# Designing a minibinder against a cyanobacterial DUF4189 protein

A tryptophan stands out on one strand of this site, at the end of a stretch of glycines and alanines. Around that stretch lie a helix, further strands and several acidic side chains. The target is a DUF4189 domain-containing protein from Cyanobacteriota, and the binder is a 90-residue miniprotein. All structures and binding outcomes here are computed, not measured.

Target sequence: MLQKLFSKWVVVTALTLPLFGSVHVAKAQNTYGATAYSPTSDATGISWDHATEKEALNAAVAACNQQSGGANDCEPLTSNSNNCGAIAVGKGGAGAGWGDDKAAAEAQALAGCSELEGGSCKIQLSACNN

Starting binder: MSEFIKKLIKNKEKYKKIIGEIIEQKGKKFLVEVYKIDDNNKLITVKDLETGKEYAFFLRRKAGKVYLYYSPTPKDAFEVFLKIIKKVLQ

Predicted starting complex, target first:
């Protein structure tokens, strides 16, 4: 059967329906990242290259809690897909950002953070999805 | 847009609108609305009045800190958000 089906292209490629199906499944898989913040400790977390937004958020919170010195009060901030994320922390709190590259994500995080009281905003983490 | 932000936008009519302004940025007009979810949580929406597209920002206060949560937004809409944020933080 595949021999007849591929008579037009048997001389060209060794396409089988399973292999062809696998190769021609042109779904772009979204990859997700996220940021998280602890308001009591200023700990931060970042994640990237997760299959779902939920997984990315959970991973960022877990990473943040590991850095929180036992506070364990990290909450998710932003998520992003197929691009970069960043988080900035200052005296008054935190701002997160996203963008097509790290610089854009960091600029957005700093811009939001700089509106908070107390100033002293610095990028803590940034990462890009592949 | 994150699922958290999408849920807030879907439910925004349940919250008290405390600010509604038209802000002009680089020749474009945006409707900016601020909704109080509670004393510590606010939703900010920025609607591009030319395209009808709406963008959202979330502000949370906890433990003496403020932190901002927002979804991907065009630069002009983000700049409009930055203009209103000072009123939201007051």
């Amino acid at each position: 059967m595949l021999q007849k089906l591929f008579s037009k292209w048997v001389v060209v490629t060794a396409l089988t329906l399973p292999l062809f199906g696998s190769v021609h499944v042109a779904k772009a898989q979204n990859t997700y990242g996220a940021t998280a913040y602890s308001p009591t400790s200023d700990a931060t977390g970042i994640s990237w290259d997760h299959a779902t937004e939920k997984e990315a958020l959970n991973a960022a919170v877990a990473a943040c809690n590991q850095q929180s010195g036992g506070a364990n009060d990290c909450e998710p901030l932003t998520s992003n897909s197929n691009n970069c994320g960043a988080i900035a922390v200052g005296k008054g709190g935190a701002g997160a950002g996203w963008g097509d590259d790290k610089a854009a994500a960091e600029a957005q995080a700093l811009a939001g953070c700089s509106e908070l009281e107390g100033g002293s905003c610095k990028i803590q983490l940034s990462a890009c999805n592949n | 847009m994150s699922e958290f932000i999408k849920k807030l936008i879907k439910n925004k009519e349940k919250y008290k609108k405390i600010i509604g302004e038209i802000i002009e940025q680089k020749g474009k007009k945006f409707l900016v609305e601020v909704y109080k979810i509670d004393d510590n949580n606010k939703l900010i929406t920025v609607k591009d009045l030319e395209t009808g597209k709406e963008y959202a920002f979330f502000l949370r206060r906890k433990a003496g800190k403020v932190y901002l949560y927002y979804s991907p937004t065009p630069k002009d809409a983000f700049e409009v958000f930055l203009k209103i944020i000072k009123k939201v933080l007051q």

The binder's fifth strand, from Lys65 to Tyr70, runs along the target's small-residue stretch, while its second helix meets the target's helix. Each step edits the best design so far and is compared with it.

## The acidic patch and the tryptophan

Step 1 makes E3D, K62E and K65E. Binder Glu3 has no lasting contact, while Lys62 and Lys65 form salt bridges with the target's Glu75 and Asp42, respectively. Predicted binding is much weaker, and the edits are dropped. The complex cannot be modelled reliably, plausibly because acids now face acids.

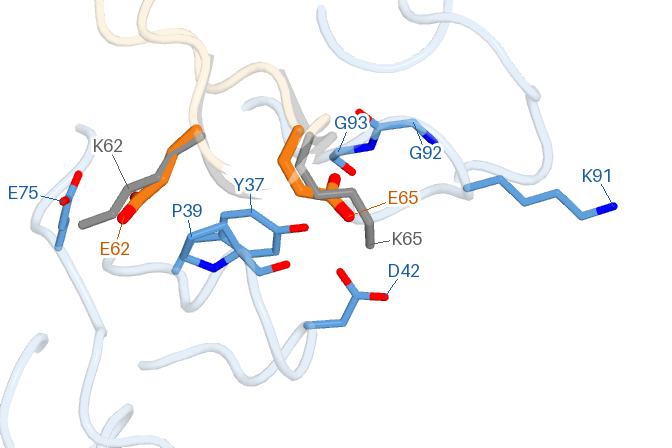
K65E and K62E laid onto the earlier pose, with old side chains gray, new ones orange and target residues, including Asp42 and Glu75, blue. The close-ups each come from a single predicted structure, whose polar contacts are dashed; a bond that most other predictions lack is treated as absent in the text.

Step 2 combines R60Q, K65L and L68F. Arg60, on the binder's fourth strand, pairs with target Glu75, Lys65 with target Asp42, and Leu68 rests on target Gly112. The variant scores below the starting design. It docks differently: Gln60 has no steady partner, Leu65 makes a backbone hydrogen bond with target Ser79, and Phe68 only grazes target Gln108. Losing the charge pairs may free the binder to shift.

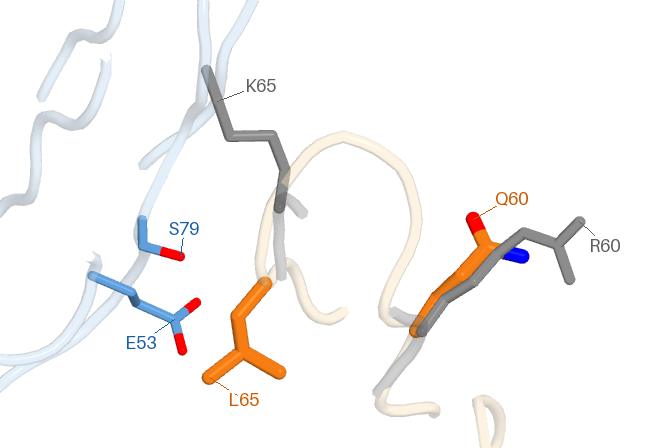
K65L and R60Q near target Glu53 and Ser79, with the old binder laid onto the new pose.

In step 3, K65Q replaces the lysine paired with target Asp42, and Y69F alters a tyrosine lying against target Pro76 and Leu77. The pair is computed to be strongly unfavorable. No dependable binding mode emerges. The lost charge is a likely cause, although the missing hydroxyl could contribute.

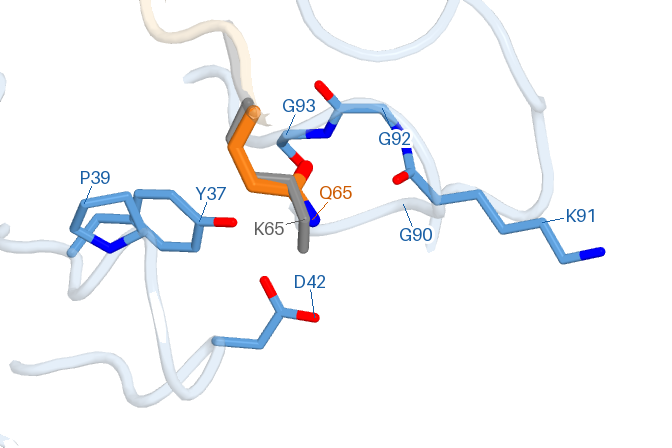
K65Q with target Tyr37, Pro39 and Asp42.

Step 4 brings P72Q and T73H to the loop after the binder's fifth strand, where Pro72 touches the target's Trp98 and Thr73 scarcely reaches it. This variant comes out ahead in the prediction and becomes the best design so far. Both new residues lie against the tryptophan, and His73 hydrogen-bonds to target Gln108. Longer polar side chains seem suited to covering the ring while reaching a polar neighbor.

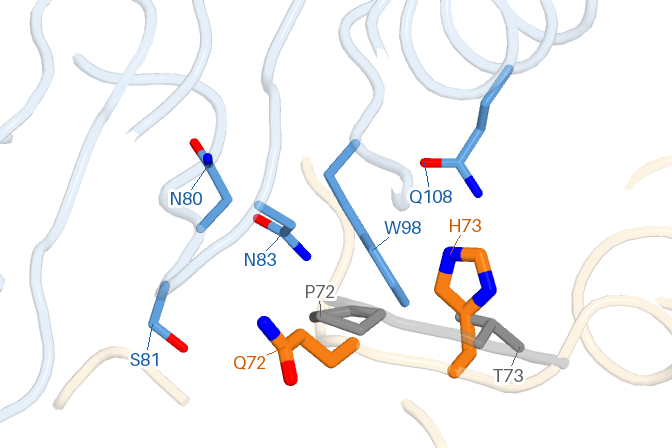
P72Q and T73H with target Trp98 and Gln108.

R60M and K62V, in step 5, replace both binder residues that form salt bridges with target Glu75. The result scores far below the best design so far. Met60 loses touch with the target, Val62 keeps only target Pro39, and binder Tyr67 loses its hydrogen bond to Glu75. The acid is probably left without adequate polar partners.

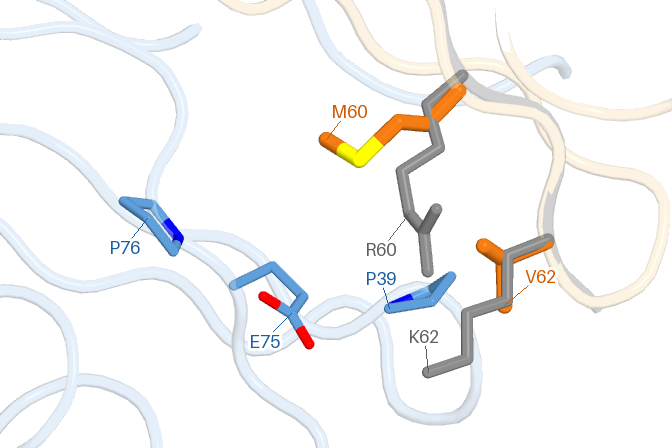
K62V and R60M with target Pro39, Glu75 and Pro76.

Step 6 makes K65D, Y69H and F78N. The old residues meet the target at Asp42, at Pro76 and Leu77, and at Gln108 and Ala111, respectively. Predicted binding is far weaker, with no trustworthy placement of the binder. Repulsion from Asp42 and reduced nonpolar contact could both be responsible.

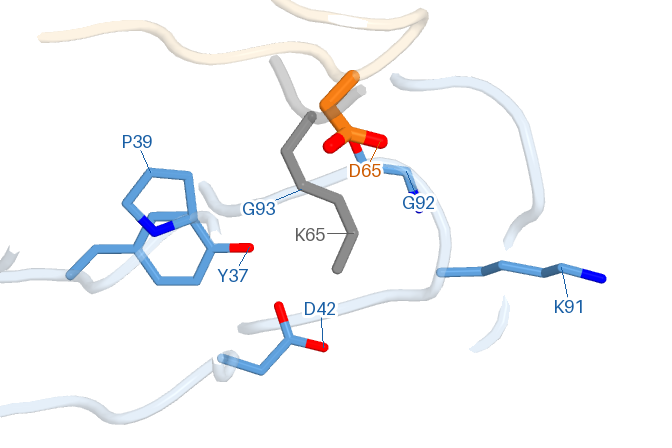
K65D laid onto the earlier pose, with target Pro39 and Asp42.

Step 7 joins R60I and K62E, at the binder's partners for target Glu75, with V66A. Val66 touches target Leu116 and pairs its backbone with target Gly92 and Ala94. The set comes out far behind in the prediction. Ile60 makes no steady contact, and Glu62 puts a negative charge beside Glu75, a likely penalty. Ala66 keeps the backbone bonds but no longer reaches Leu116.

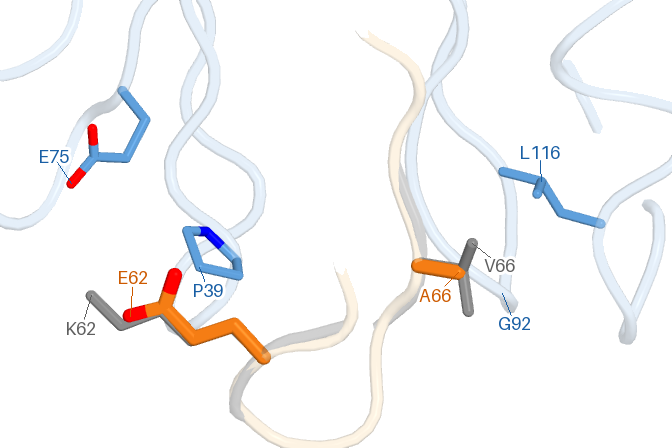
V66A and K62E with target Glu75, Gly92 and Leu116.

## The central strand and its surroundings

Step 8 changes two tyrosines on the binder's fifth strand through Y67L and Y69S. Tyr67 spans target Tyr37, Pro39, Leu77 and Ala94 and hydrogen-bonds to Glu75, while Tyr69 covers target Pro76 and Leu77. The edits are computed to be favorable and are carried forward. Leu67 keeps Tyr37 and Leu77, and Ser69 hydrogen-bonds to the Leu77 backbone. The binder's Met1 now settles against target Leu57, Pro76 and Leu77, so the smaller side chains may be making room for the N terminus.

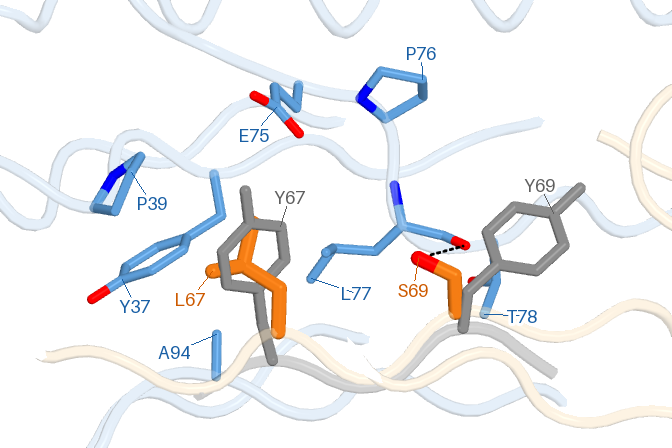
Y67L and Y69S with target Tyr37, Glu75, Pro76 and Leu77.

Step 9 makes I9L, S71D and V88A. Ile9 and Val88, in the binder's helices, have no regular target contact, and loop residue Ser71 just brushes target Trp98. The variant scores above its parent and becomes the best design so far. The new residues engage the target no more than the old ones, so their contacts do not explain the gain. Nearby adjustments may help: binder Leu68 meets target Gly95, His73 bonds to target Gln108 again, and Lys86 rests against target Glu115, though some other contacts fade.

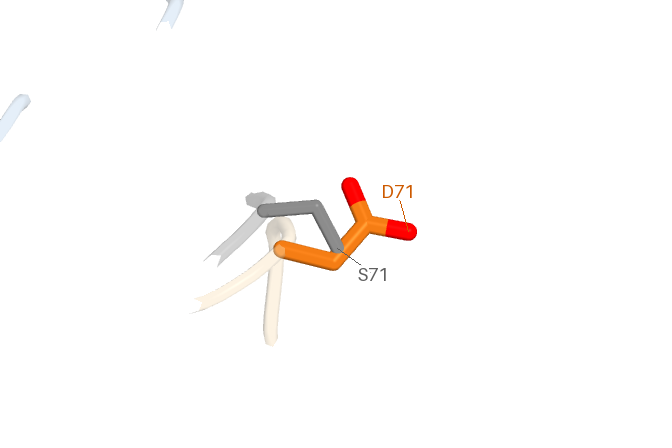
S71D, with no target residue close enough to be drawn.

## The N terminus and the interface rim

Step 10 tries M1I, E3R and Y70F. Binder Met1 touches target Leu57 and Pro76, and Glu3 skims target Glu53. Tyr70 lies on target Thr78 and Ala96, hydrogen-bonding to the latter's backbone. Predicted binding is essentially unchanged, and the edits are not kept. Ile1 retains Leu57 and the backbone bond to Glu53, while Arg3 finds no partner. Phe70 gives up the Ala96 bond but reaches target Trp98 and Gln108, perhaps an even trade.

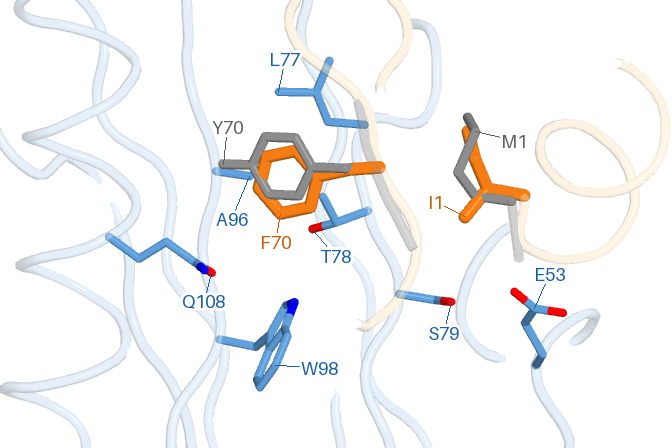
Y70F and M1I with target Glu53, Thr78, Ala96 and Trp98.

In step 11, E3H replaces the residue skimming target Glu53, and K62N replaces a lysine that touches target Pro39 and pairs with Glu75. The variant scores level with the best design so far, which stays. His3 has no steady contact. Asn62 keeps Pro39 and hydrogen-bonds to Glu75, suggesting that a neutral donor suffices here while binder Arg60 is present.

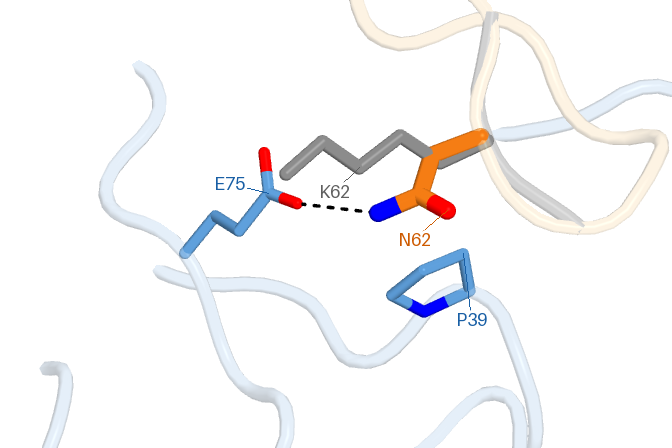
K62N with target Pro39 and Glu75.

Step 12 makes E3N, A63F and F78I. The old residues respectively graze target Glu53, touch target Pro39 and lean on target Gln108. The set is computed to be roughly neutral and is set aside. Asn3 stays clear of the target, Phe63 adds target Thr40, and Ile78 adds target Trp98. Those gains may be offset by the loss of binder Leu68's backbone bond to target Ala94.

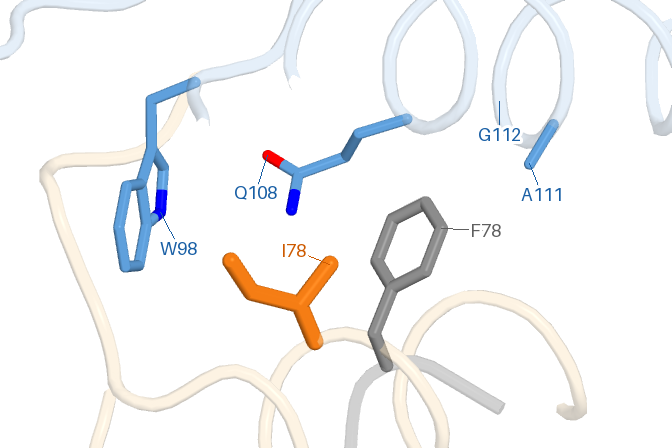
F78I with target Trp98, Gln108, Ala111 and Gly112.

Step 13 pairs E3I, at the edge by target Glu53, with K65L and L68M. Lys65 holds target Asp42, while Leu68 bonds to the target's Ala94 backbone and fits against Gly95, Gly112 and Leu116. Predicted binding is much weaker. Ile3 makes no lasting contact, and Met68 keeps only Gly112 and Leu116. Leu65 touches target Tyr37, Pro39, Gly92 and Gly93, but this nonpolar contact apparently cannot make up for the lost salt bridge and strand pairing.

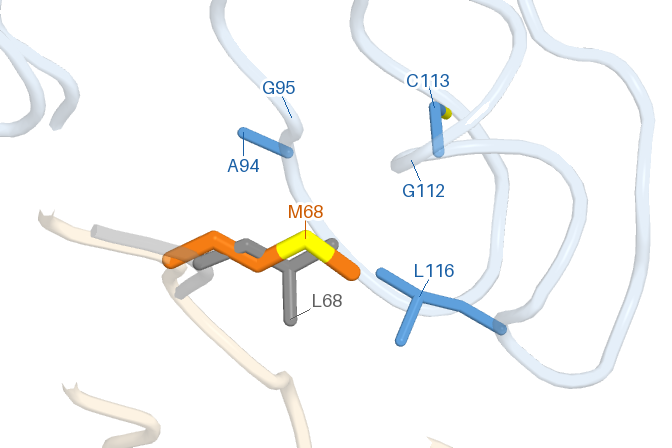
L68M with target Ala94, Gly95, Gly112 and Leu116.

Step 14 makes S2E and L67Y. Binder Ser2 offers a backbone hydrogen bond to target Glu53, and Leu67 sits against target Tyr37 and Leu77. The pair comes out behind in the prediction. Tyr67 recovers its broad contacts and its bond to target Glu75, but binder Leu68 loses target Ala94 and Gly95, and Glu2 lies near the like-charged Glu53. Either crowding or repulsion could account for the decline.

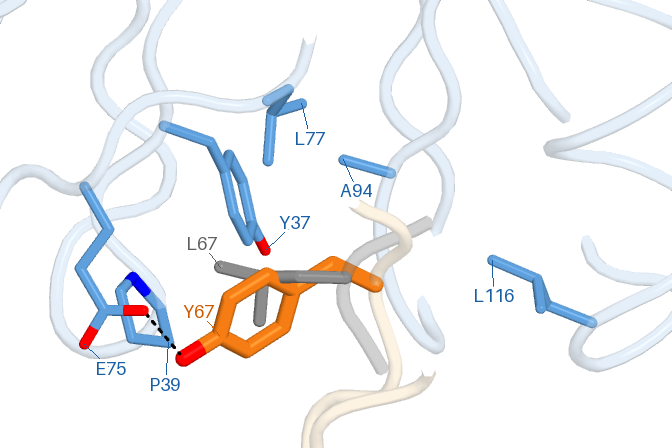
L67Y with target Tyr37, Pro39, Glu75, Leu77 and Ala94.

Step 15 introduces M1N and K86H. Met1 touches target Leu57 and Pro76 and bonds through its backbone to Glu53, while Lys86 forms a salt bridge with target Glu115. Predicted binding hardly moves, so the edits are left behind. Asn1 keeps Leu57 and Pro76 and bonds instead to the target's Leu77 backbone, and His86 hydrogen-bonds to Glu115. Both positions seem to accept alternative polar interactions.

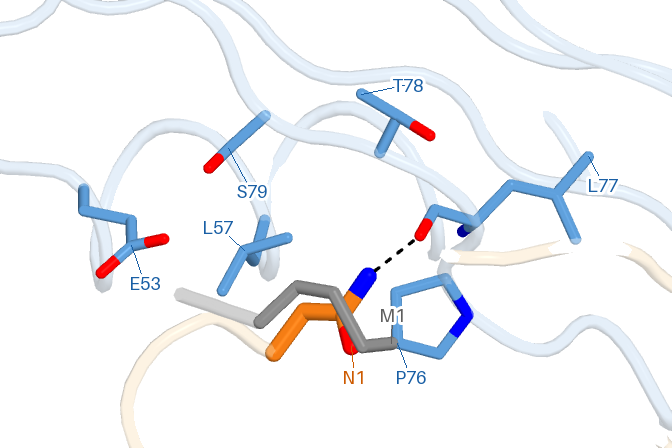
M1N with target Glu53, Leu57, Pro76 and Leu77.

## The strand and helix faces

Step 16 makes L67D, at the contact with target Tyr37 and Leu77, and F78H, at the contact with target Gln108. The variant scores far below the best design so far. Its position on the target is too uncertain to interpret, but an aspartate on a nonpolar patch near target Glu75 is a plausible liability.

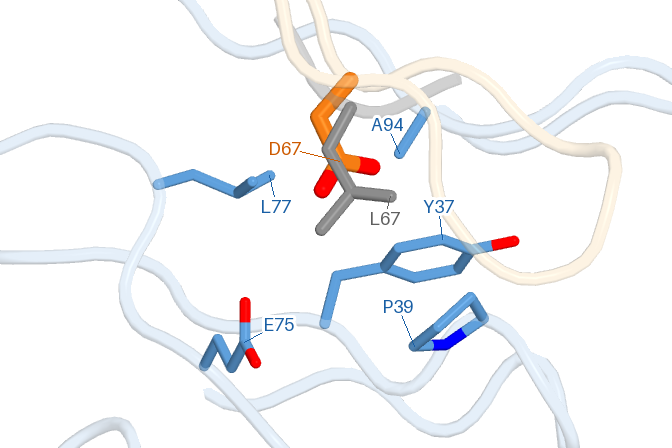
L67D with target Tyr37, Glu75 and Leu77.

Step 17 combines Y70M with L82V and I85M in the binder's second helix. Tyr70 contacts target Thr78 and Ala96, Leu82 target Ala111, and Ile85 target Glu115. These edits are computed to be highly unfavorable. Met70 touches only target Gln108, Val82 trades Ala111 for Glu115, and Met85 stays on Glu115. Binder His73 also loses its bond to Gln108. Removing the aromatic ring and shortening the leucine probably loosen this side of the interface.

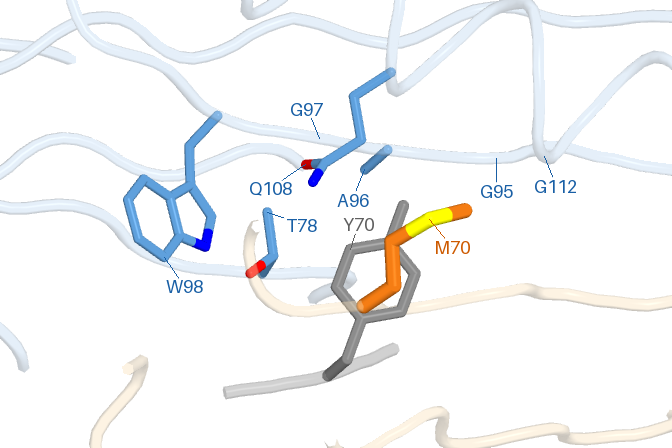
Y70M with target Thr78, Ala96, Trp98 and Gln108.

Step 18 makes S2Y, R60L and K65W. Ser2 bonds to target Glu53, Arg60 to target Glu75 and the Pro76 backbone, and Lys65 to target Asp42. Predicted binding is far weaker, and no reliable arrangement is found. Bulky uncharged groups are presumably poor substitutes opposite these acids.

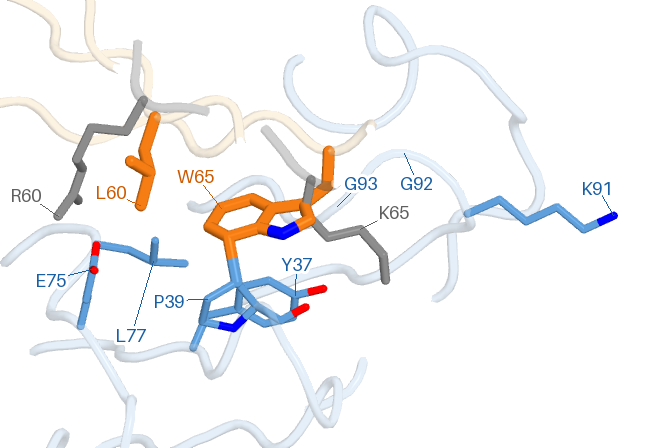
K65W and R60L with target Tyr37, Pro39 and Glu75.

Step 19 tries V66F and L67Q. Val66 pairs with the target backbone at Gly92 and Ala94 and touches Leu116, while Leu67 meets target Tyr37 and Leu77. The variant comes out behind in the prediction and is dropped. Both positions keep these contacts, and Gln67 adds a hydrogen bond to target Glu75. However, binder Met1 and Arg60 both let go of target Pro76, which may reflect a less snug fit.

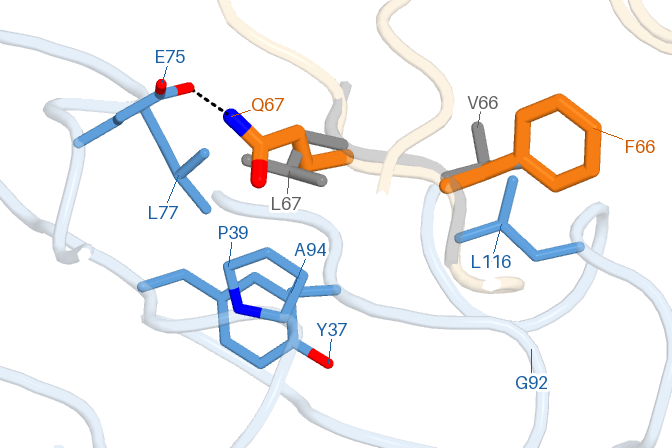
L67Q and V66F with target Tyr37, Glu75, Leu77 and Leu116.

## What the site wants

The best design overall is the one from step 9, carrying I9L, Y67L, Y69S, S71D, P72Q, T73H and V88A. Its predicted binding is far stronger than the starting design's, and its interface is modelled with confidence.

Final binder: MSEFIKKLLKNKEKYKKIIGEIIEQKGKKFLVEVYKIDDNNKLITVKDLETGKEYAFFLRRKAGKVLLSYDQHPKDAFEVFLKIIKKALQ

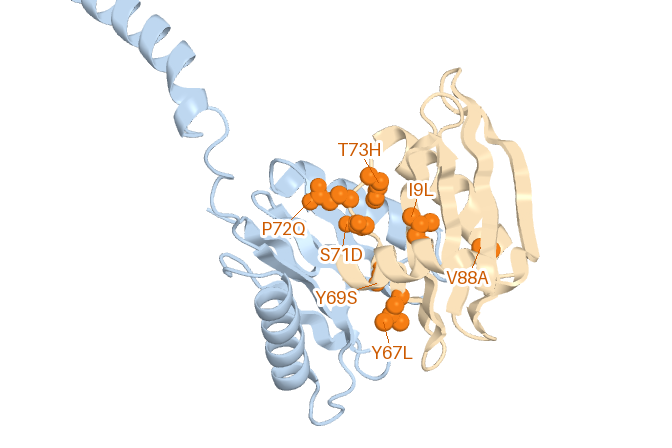
The final complex, with the target pale blue, the binder pale orange and side chains that differ from the start shown as orange spheres.

Every step changes several residues, so preferences at single positions are inferences. The predictions favor a binder strand that pairs with the target's Gly92 to Ala96 stretch. Along it, they favor compact nonpolar residues in Val66, Leu67 and Leu68, a small hydrogen-bonding Ser69, and an aromatic ring at position 70. Binder Gln72 and His73 suit target Trp98 and Gln108. On the binder's helix, nonpolar residues at 78, 82 and 85 cover the target's helix, with a hydrogen-bond donor at 86 for target Glu115.

The predictions also favor positive charge opposite the target's acids: Arg60 for Glu75 and Lys65 for Asp42. Every variant that replaces either one scores lower, whereas binder position 62 accepts lysine or asparagine and position 3 tolerates varied side chains. The changes to avoid are acids at binder positions 2, 62, 65 and 67, and nonpolar replacements that leave the target's Asp42 or Glu75 without a charged partner.